Biochemist: The target is a DUF4878 domain-containing protein from an unclassified Colwellia.

Target sequence: MSEKQVATSFFNAIYNEKDIDKAIALSSADFKKEIEKYHTASNVARRLFNMSFDSVSLHTSAKKKQILDNYNIQVTMMIQFTGKRDGNSYKDYKKILLIKNKDQWLVDKLVED

Starting nanobody, numbered sequentially like the target: EVQLVESGGGLVQAGDSLRLSCTASGRTSSILAMAWFRQAPGKEREFVSVIVWASGRKDYADSVRGRFSISADSAKNTVYLQMNSLKPEDTAVYYCAVAKGKGKVDIDIPKEYAHWGQGTQVTVSS

The two are predicted to dock like this:
Amino acid sequence: MSEKQVATSFFNAIYNEKDIDKAIALSSADFKKEIEKYHTASNVARRLFNMSFDSVSLHTSAKKKQILDNYNIQVTMMIQFTGKRDGNSYKDYKKILLIKNKDQWLVDKLVED
Amino acid sequence: EVQLVESGGGLVQAGDSLRLSCTASGRTSSILAMAWFRQAPGKEREFVSVIVWASGRKDYADSVRGRFSISADSAKNTVYLQMNSLKPEDTAVYYCAVAKGKGKVDIDIPKEYAHWGQGTQVTVSS
Repeated sequence: MSEKQVATSFFNAIYNEKDIDKAIALSSADFKKEIEKYHTASNVARRLFNMSFDSVSLHTSAKKKQILDNYNIQVTMMIQFTGKRDGNSYKDYKKILLIKNKDQWLVDKLVED
Repeated sequence: EVQLVESGGGLVQAGDSLRLSCTASGRTSSILAMAWFRQAPGKEREFVSVIVWASGRKDYADSVRGRFSISADSAKNTVYLQMNSLKPEDTAVYYCAVAKGKGKVDIDIPKEYAHWGQGTQVTVSS
């Protein structure tokens, strides 16, 4: 899976599929530990991401790929969420970092501006 | 002081495969990464693929992902680009490049690369 496919699958699992285990499977070991604290996809959305939708369309943009520490390739990207919350339409954004581990892209953390 | 020599280009038909090689010589001890870029007539040089020398980690432009494969023989200071399922839009001069910087390196920015080969022409006819 490409980094774009992993990022969209991760957030689709949280927001549309309501499947926390699928989101965990797409996460790095460190991010997995953070997600597990919330027990449900709904809690991850509300409490970790502070962003709720009934359902959502996802769009990736602003990818930046870098070699880090002479070893790893990492990607930062912006995810645009378009969907409904309490009957109203909204757009929201999250910036995330993915790392490549053994040819697999994994969501590693949220990136603050 | 690093010289790069590409080879393996040629004229092929759509659907064919080619394998490009690039050998680095000179002061090669601090190679961070080797990459392939390409330039079609009238277009800017664009990123194709990269391999990180120390770890063997790889990445690809979206336009070639699943069709092209990068590999390296570090004992020979050589990188390869296996190009499968070639399309007319893959027609370009292919350049090998070396990054020697430390810290963060933006993989798809030509200015991040210190040394460049002369290029090898790949032409894909329909």

Structural biologist: None of these binders has been made or tested; the structures and binding effects are all predictions.

Biochemist: The first step is R to S at position 57, in the binder's CDR2. The arginine lies against target N72 and I73, hydrogen-bonding to N72 and the K100 backbone. What is the predicted consequence?

Structural biologist: Enhanced binding, so S57 is carried forward. Serine gives up N72 but keeps the other contacts, and binder S55 and K58 gain backbone hydrogen bonds to target K102. A smaller side chain probably lets the loop settle closer.

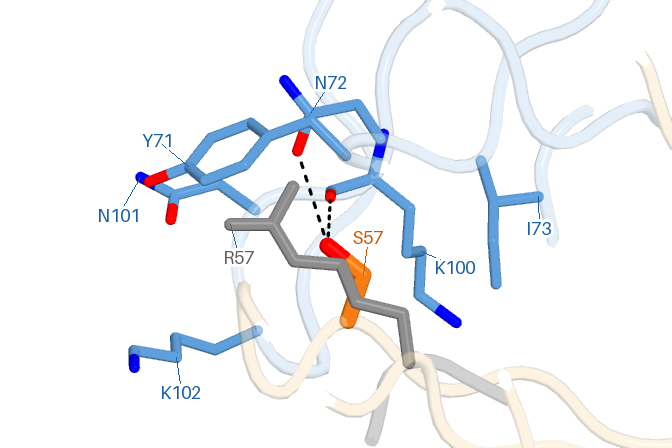
R to S at 57 near target N72, I73 and K100, with the old side chain gray, the new one orange and target residues blue. In every panel, a dashed line is a polar contact in that particular model; only those that persist from model to model count as bonds in the text.

Biochemist: Next come A to G at 33, G to D at 56 and I to F at 109. The originals only graze target I67, K102 and K64, respectively. Do these reduce predicted binding?

Structural biologist: Yes, sharply, and no reliable binding pose emerges. Such faint contacts don't explain it, though adding or removing glycine may disturb loop shape.

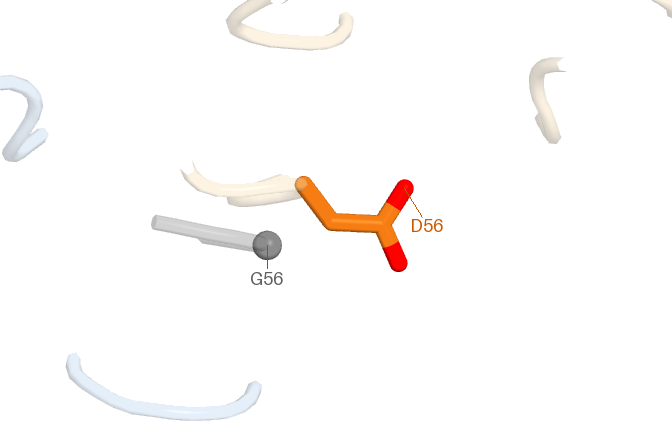
G to D at 56, with no target residue near enough to draw.

Biochemist: Take S to D at 55, S to A at 57 and K to T at 102. Binder S55 hydrogen-bonds to target Y71 and K102, S57 to the K100 backbone, and the binder's K102 brushes N70. Is this likely to be harmful?

Structural biologist: Yes, binding is predicted to weaken. D55 trades Y71 for a bond to the N72 backbone, and alanine, lacking a hydroxyl, loses the K100 bond. Either could contribute.

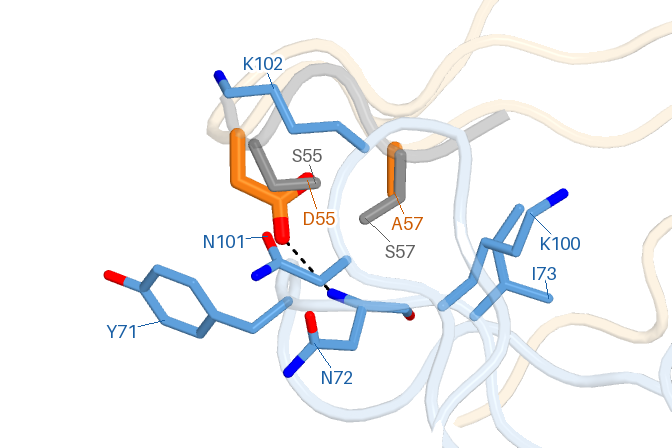
S to D at 55 and S to A at 57, near target Y71, N72, I73 and K100.

Biochemist: In CDR3, consider G to K at 103, K to R at 104 and D to Y at 106. The glycine skims target I67 through N70, the lysine rests on Q66 and L68, and the aspartate hydrogen-bonds to Q66. An upgrade?

Structural biologist: Yes, a predicted upgrade, and all three stay. K103 pairs backbone to backbone with target D69, R104 adds a hydrogen bond to Q66, and Y106 lies against K64 and Q66. Binder D108 loses its salt bridge to K64, but fuller coverage of this strand seems to outweigh that.

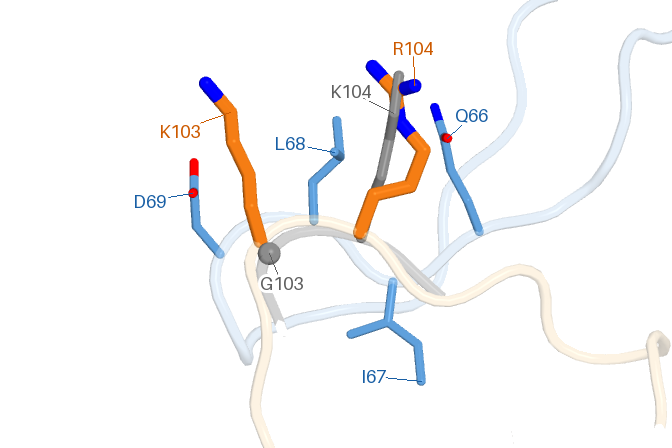
G to K at 103 and K to R at 104, beside target Q66 through D69.

Biochemist: How would D to Y at 59, R to W at 104 and I to G at 107 change engagement? Binder D59 forms salt bridges with target K65 and K100, R104 holds Q66 and L68, and I107 contacts K65 through I67, plus I73.

Structural biologist: They greatly weaken predicted engagement, leaving no dependable pose. Removing charge pairing and hydrophobic bulk together is plausibly too much.

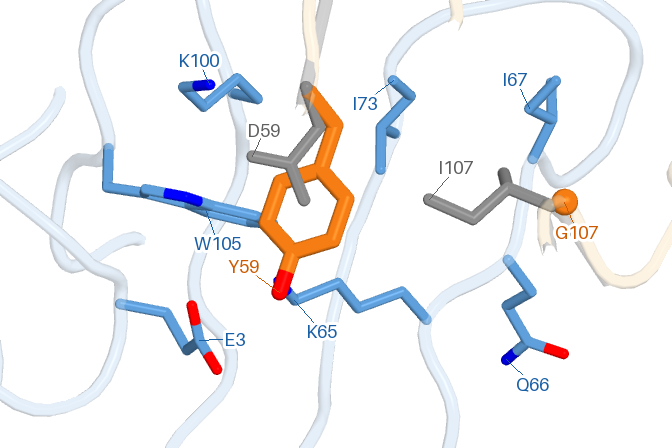
D to Y at 59 and I to G at 107, laid onto the earlier pose near target K65, I67, I73 and K100.

Biochemist: Now A to F at 33, G to Y at 56 and R to H at 104. The first two sit at the fringes of target I67 and K102, while the arginine bonds to Q66. What is the expected effect?

Structural biologist: Much reduced binding, with no convincing pose. The aromatic rings may crowd the loops, or histidine may fall short of Q66.

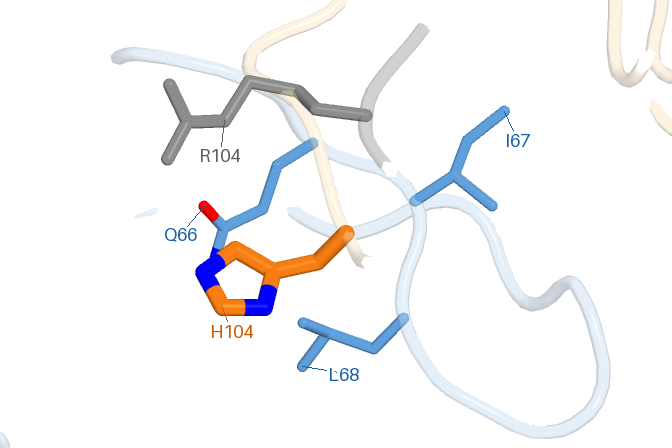
R to H at 104, near target Q66, I67 and L68.

Biochemist: Do V to T at 52, S to A at 55 and K to R at 102 reduce binding? The valine sits on target I67 and I73, the serine bonds to Y71 and K102, and the lysine is just within reach of N70.

Structural biologist: Yes, in the prediction. Threonine keeps both contacts but brings a polar group to a hydrophobic patch, and A55 loses the serine's hydrogen bonds. CDR3 also loses its bonds to target D69 and Q66, so the damage may be spread out.

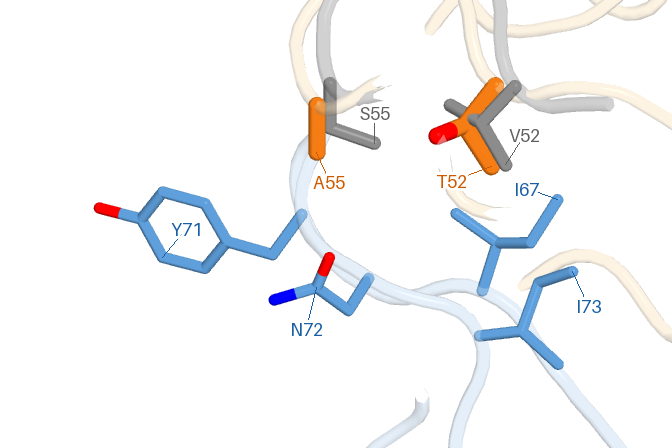
V to T at 52 and S to A at 55, near target I67, Y71 and I73.

Biochemist: Are S to A at 57, V to I at 105 and D to G at 108 likely to be harmful? In the best design so far, S57 bonds to the target's I73 and K100 backbone, V105 pairs with I67, and D108 scarcely reaches K64.

Structural biologist: No, they are predicted to be about neutral, and aren't kept. A57 loses those bonds but still touches I73, while I105 preserves the backbone pairing. Smallness may matter more at 57 than the hydroxyl does.

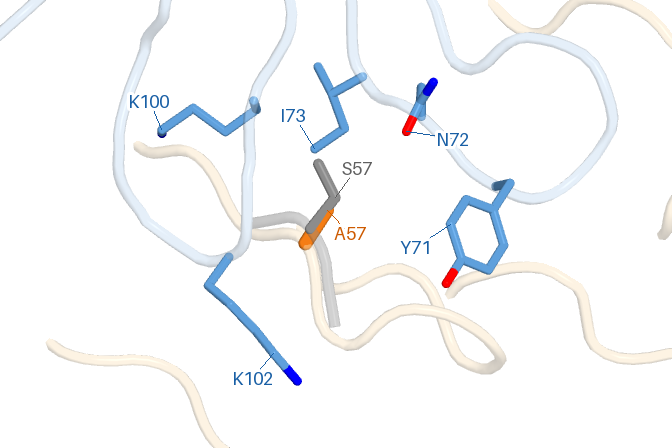
S to A at 57, near target N72, I73 and K100.

Biochemist: Is K to S at 58 an upgrade? This lysine's backbone bonds to target K100 and K102, and it leans on D103.

Structural biologist: No, a predicted downgrade. Serine keeps the backbone bonds and even hydrogen-bonds to D103, but neighbouring S57 loses contacts. A long, positive side chain probably suits that acidic residue better.

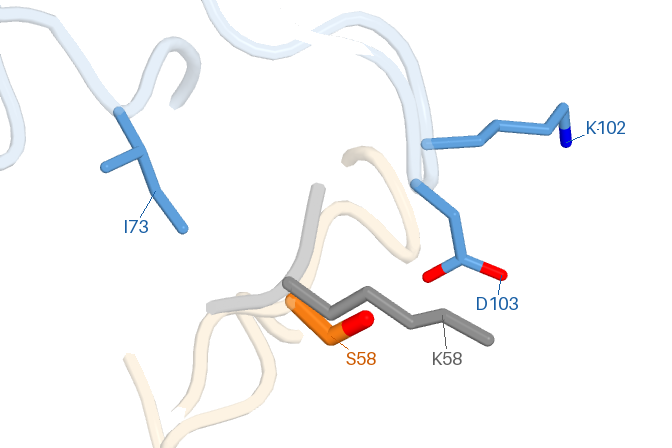
K to S at 58, near target K102 and D103.

Biochemist: What would S to G at 55, R to I at 104 and Y to K at 106 do to engagement? The originals contact target Y71 and K102, Q66 and L68, and K64 and Q66, respectively.

Structural biologist: Weaken it severely in the model, which finds no trustworthy pose. Isoleucine cannot supply arginine's hydrogen bond, and lysine at 106 may repel target K64.

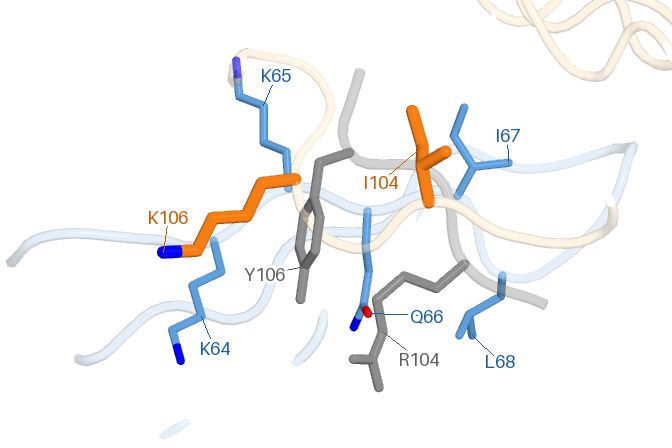
R to I at 104 and Y to K at 106, along target K64 through L68.

Biochemist: Then S to D at 57, D to A at 59 and K to T at 103. The serine bonds to target I73 and K100, the aspartate pairs with K65 and K100, and the lysine's backbone meets D69. What is the predicted result?

Structural biologist: Greatly reduced binding, without a credible pose. Losing the salt bridges from 59 is one suspect, and an acid at 57 facing target backbone carbonyls is another.

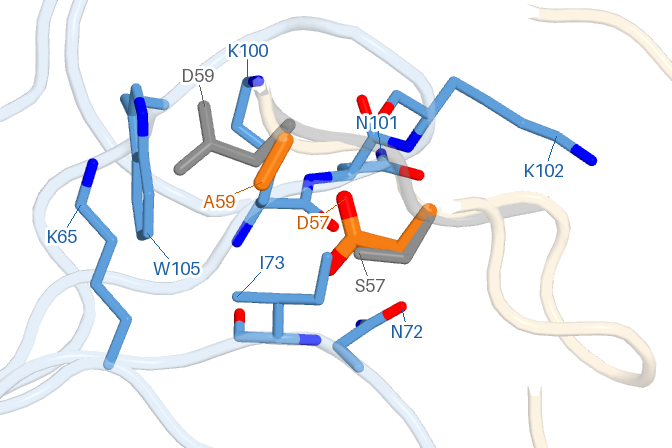
S to D at 57 and D to A at 59, laid onto the earlier pose near target K65, I73 and K100.

Biochemist: Do V to I at 50, G to P at 101 and P to E at 110 reduce binding? The valine grazes target I73, the glycine grazes N70, and the proline makes no lasting contact.

Structural biologist: No, they increase predicted binding and join the best design so far. The new residues hardly touch the target, though binder D108 regains its salt bridge to K64. Proline at 101 might stiffen CDR3, but no mutation can be credited individually.

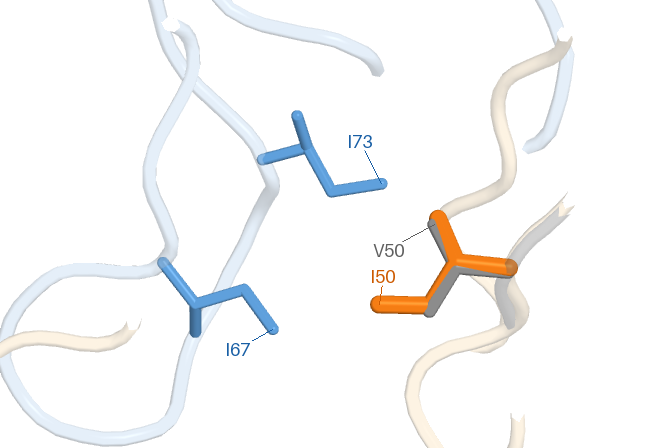
V to I at 50, near target I67 and I73.

Biochemist: Are M to T at 34, D to E at 108 and I to T at 109 likely to do harm? The methionine has no stable target contact, the aspartate pairs with target K64, and the isoleucine just brushes it.

Structural biologist: No, they are predicted to be beneficial and are retained. The salt bridge disappears, E108 only skims target K65, and neither threonine makes a steady contact. The contacts don't account for this gain.

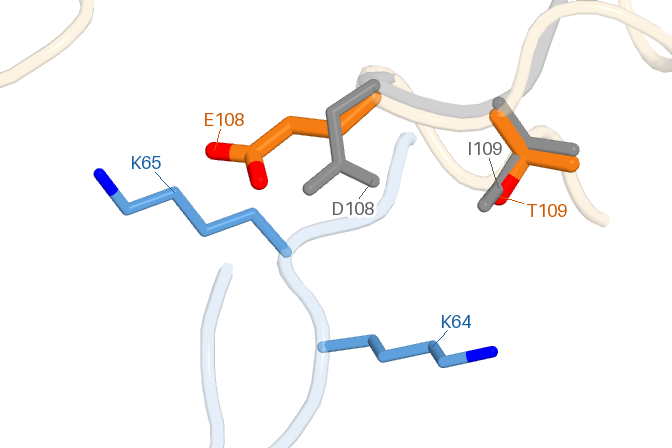
D to E at 108 and I to T at 109, near target K64 and K65.

Biochemist: Would S to Q at 57 be an upgrade? The serine nestles against target N72 and I73, bonding to the I73 and K100 backbone.

Structural biologist: No, the model makes it a downgrade. Glutamine adds a hydrogen bond to N72, but binder S55 and K58 lose their backbone bonds to target K102. Like the original arginine, a longer side chain appears to hold the loop away.

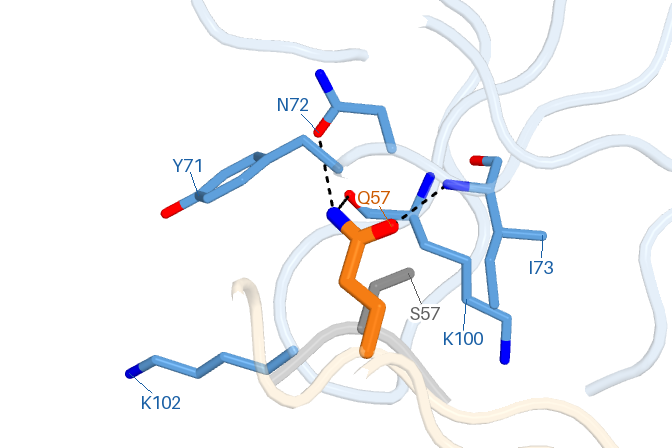
S to Q at 57, near target N72, I73, K100 and K102.

Biochemist: How would K to F at 58, D to L at 59 and Y to L at 106 affect engagement? Binder K58 contacts target K100, K102 and D103, D59 bridges K65 and K100, and Y106 covers K64 and Q66.

Structural biologist: They weaken it greatly in the prediction. F58 keeps only the K100 bond, and L106 shifts to K65. L59 touches target Q66, I73 and W105, but that hydrophobic contact probably can't replace the salt bridges.

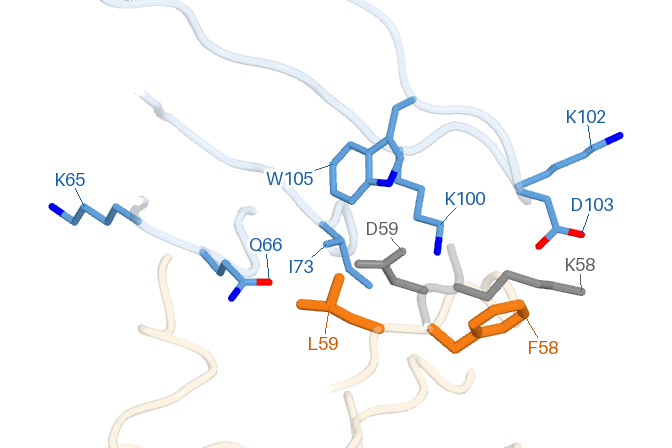
K to F at 58 and D to L at 59, near target K65, K100, D103 and W105.

Biochemist: Consider I to R at 50, V to G at 52 and D to F at 59. The first two meet target I67 and I73, lightly in the isoleucine's case, and the aspartate pairs with K65 and K100. What is expected?

Structural biologist: Far weaker binding, and no pose to rely on. The mutations likely put charge and a gap beside a hydrophobic patch while removing the lysines' acidic partner.

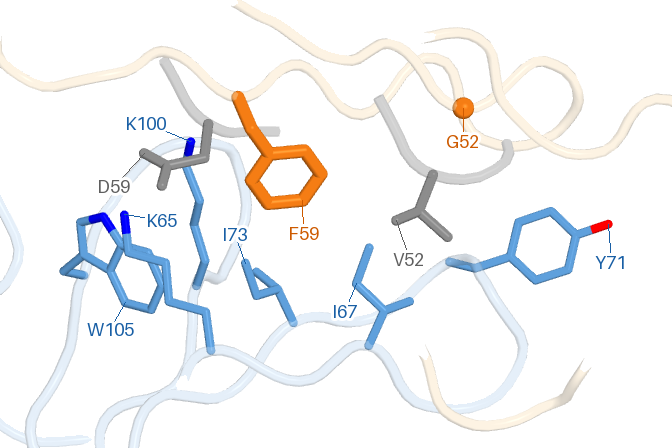
V to G at 52 and D to F at 59, near target K65, I67, I73 and K100.

Biochemist: Which design is best overall?

Structural biologist: The one carrying S57, K103, R104, Y106, I50, P101, E110, T34, E108 and T109. It is predicted to bind far better than the start, with a confidently modelled interface.

Final sequence: EVQLVESGGGLVQAGDSLRLSCTASGRTSSILATAWFRQAPGKEREFVSIIVWASGSKDYADSVRGRFSISADSAKNTVYLQMNSLKPEDTAVYYCAVAKPKKRVYIETEKEYAHWGQGTQVTVSS

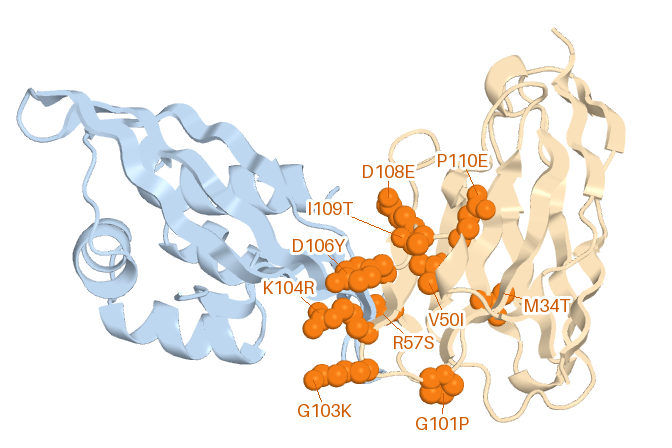
The final complex, with the target pale blue, the binder pale orange and side chains that differ from the start as orange spheres.

Biochemist: So what does this target want from a binder?

Structural biologist: The predictions favor backbone pairing from both CDR2 and CDR3. In CDR3, binder positions 103, 105 and 107 pair with target D69, I67 and K65, while arginine at 104 and tyrosine at 106 cover Q66. Hydrophobic L32, V52, V105 and I107 gather around target I67.

In CDR2, they favor serine at 55, a small uncharged residue at 57, lysine at 58 beside target D103, and aspartate at 59 between target K65 and K100. Long side chains at 57 and serine at 58 fare worse even while making hydrogen bonds. Replacing binder D59 or R104, changing A33 or G56, and stripping hydrophobic bulk from 52 or 107 also look best avoided, although those warnings rest on combined mutations.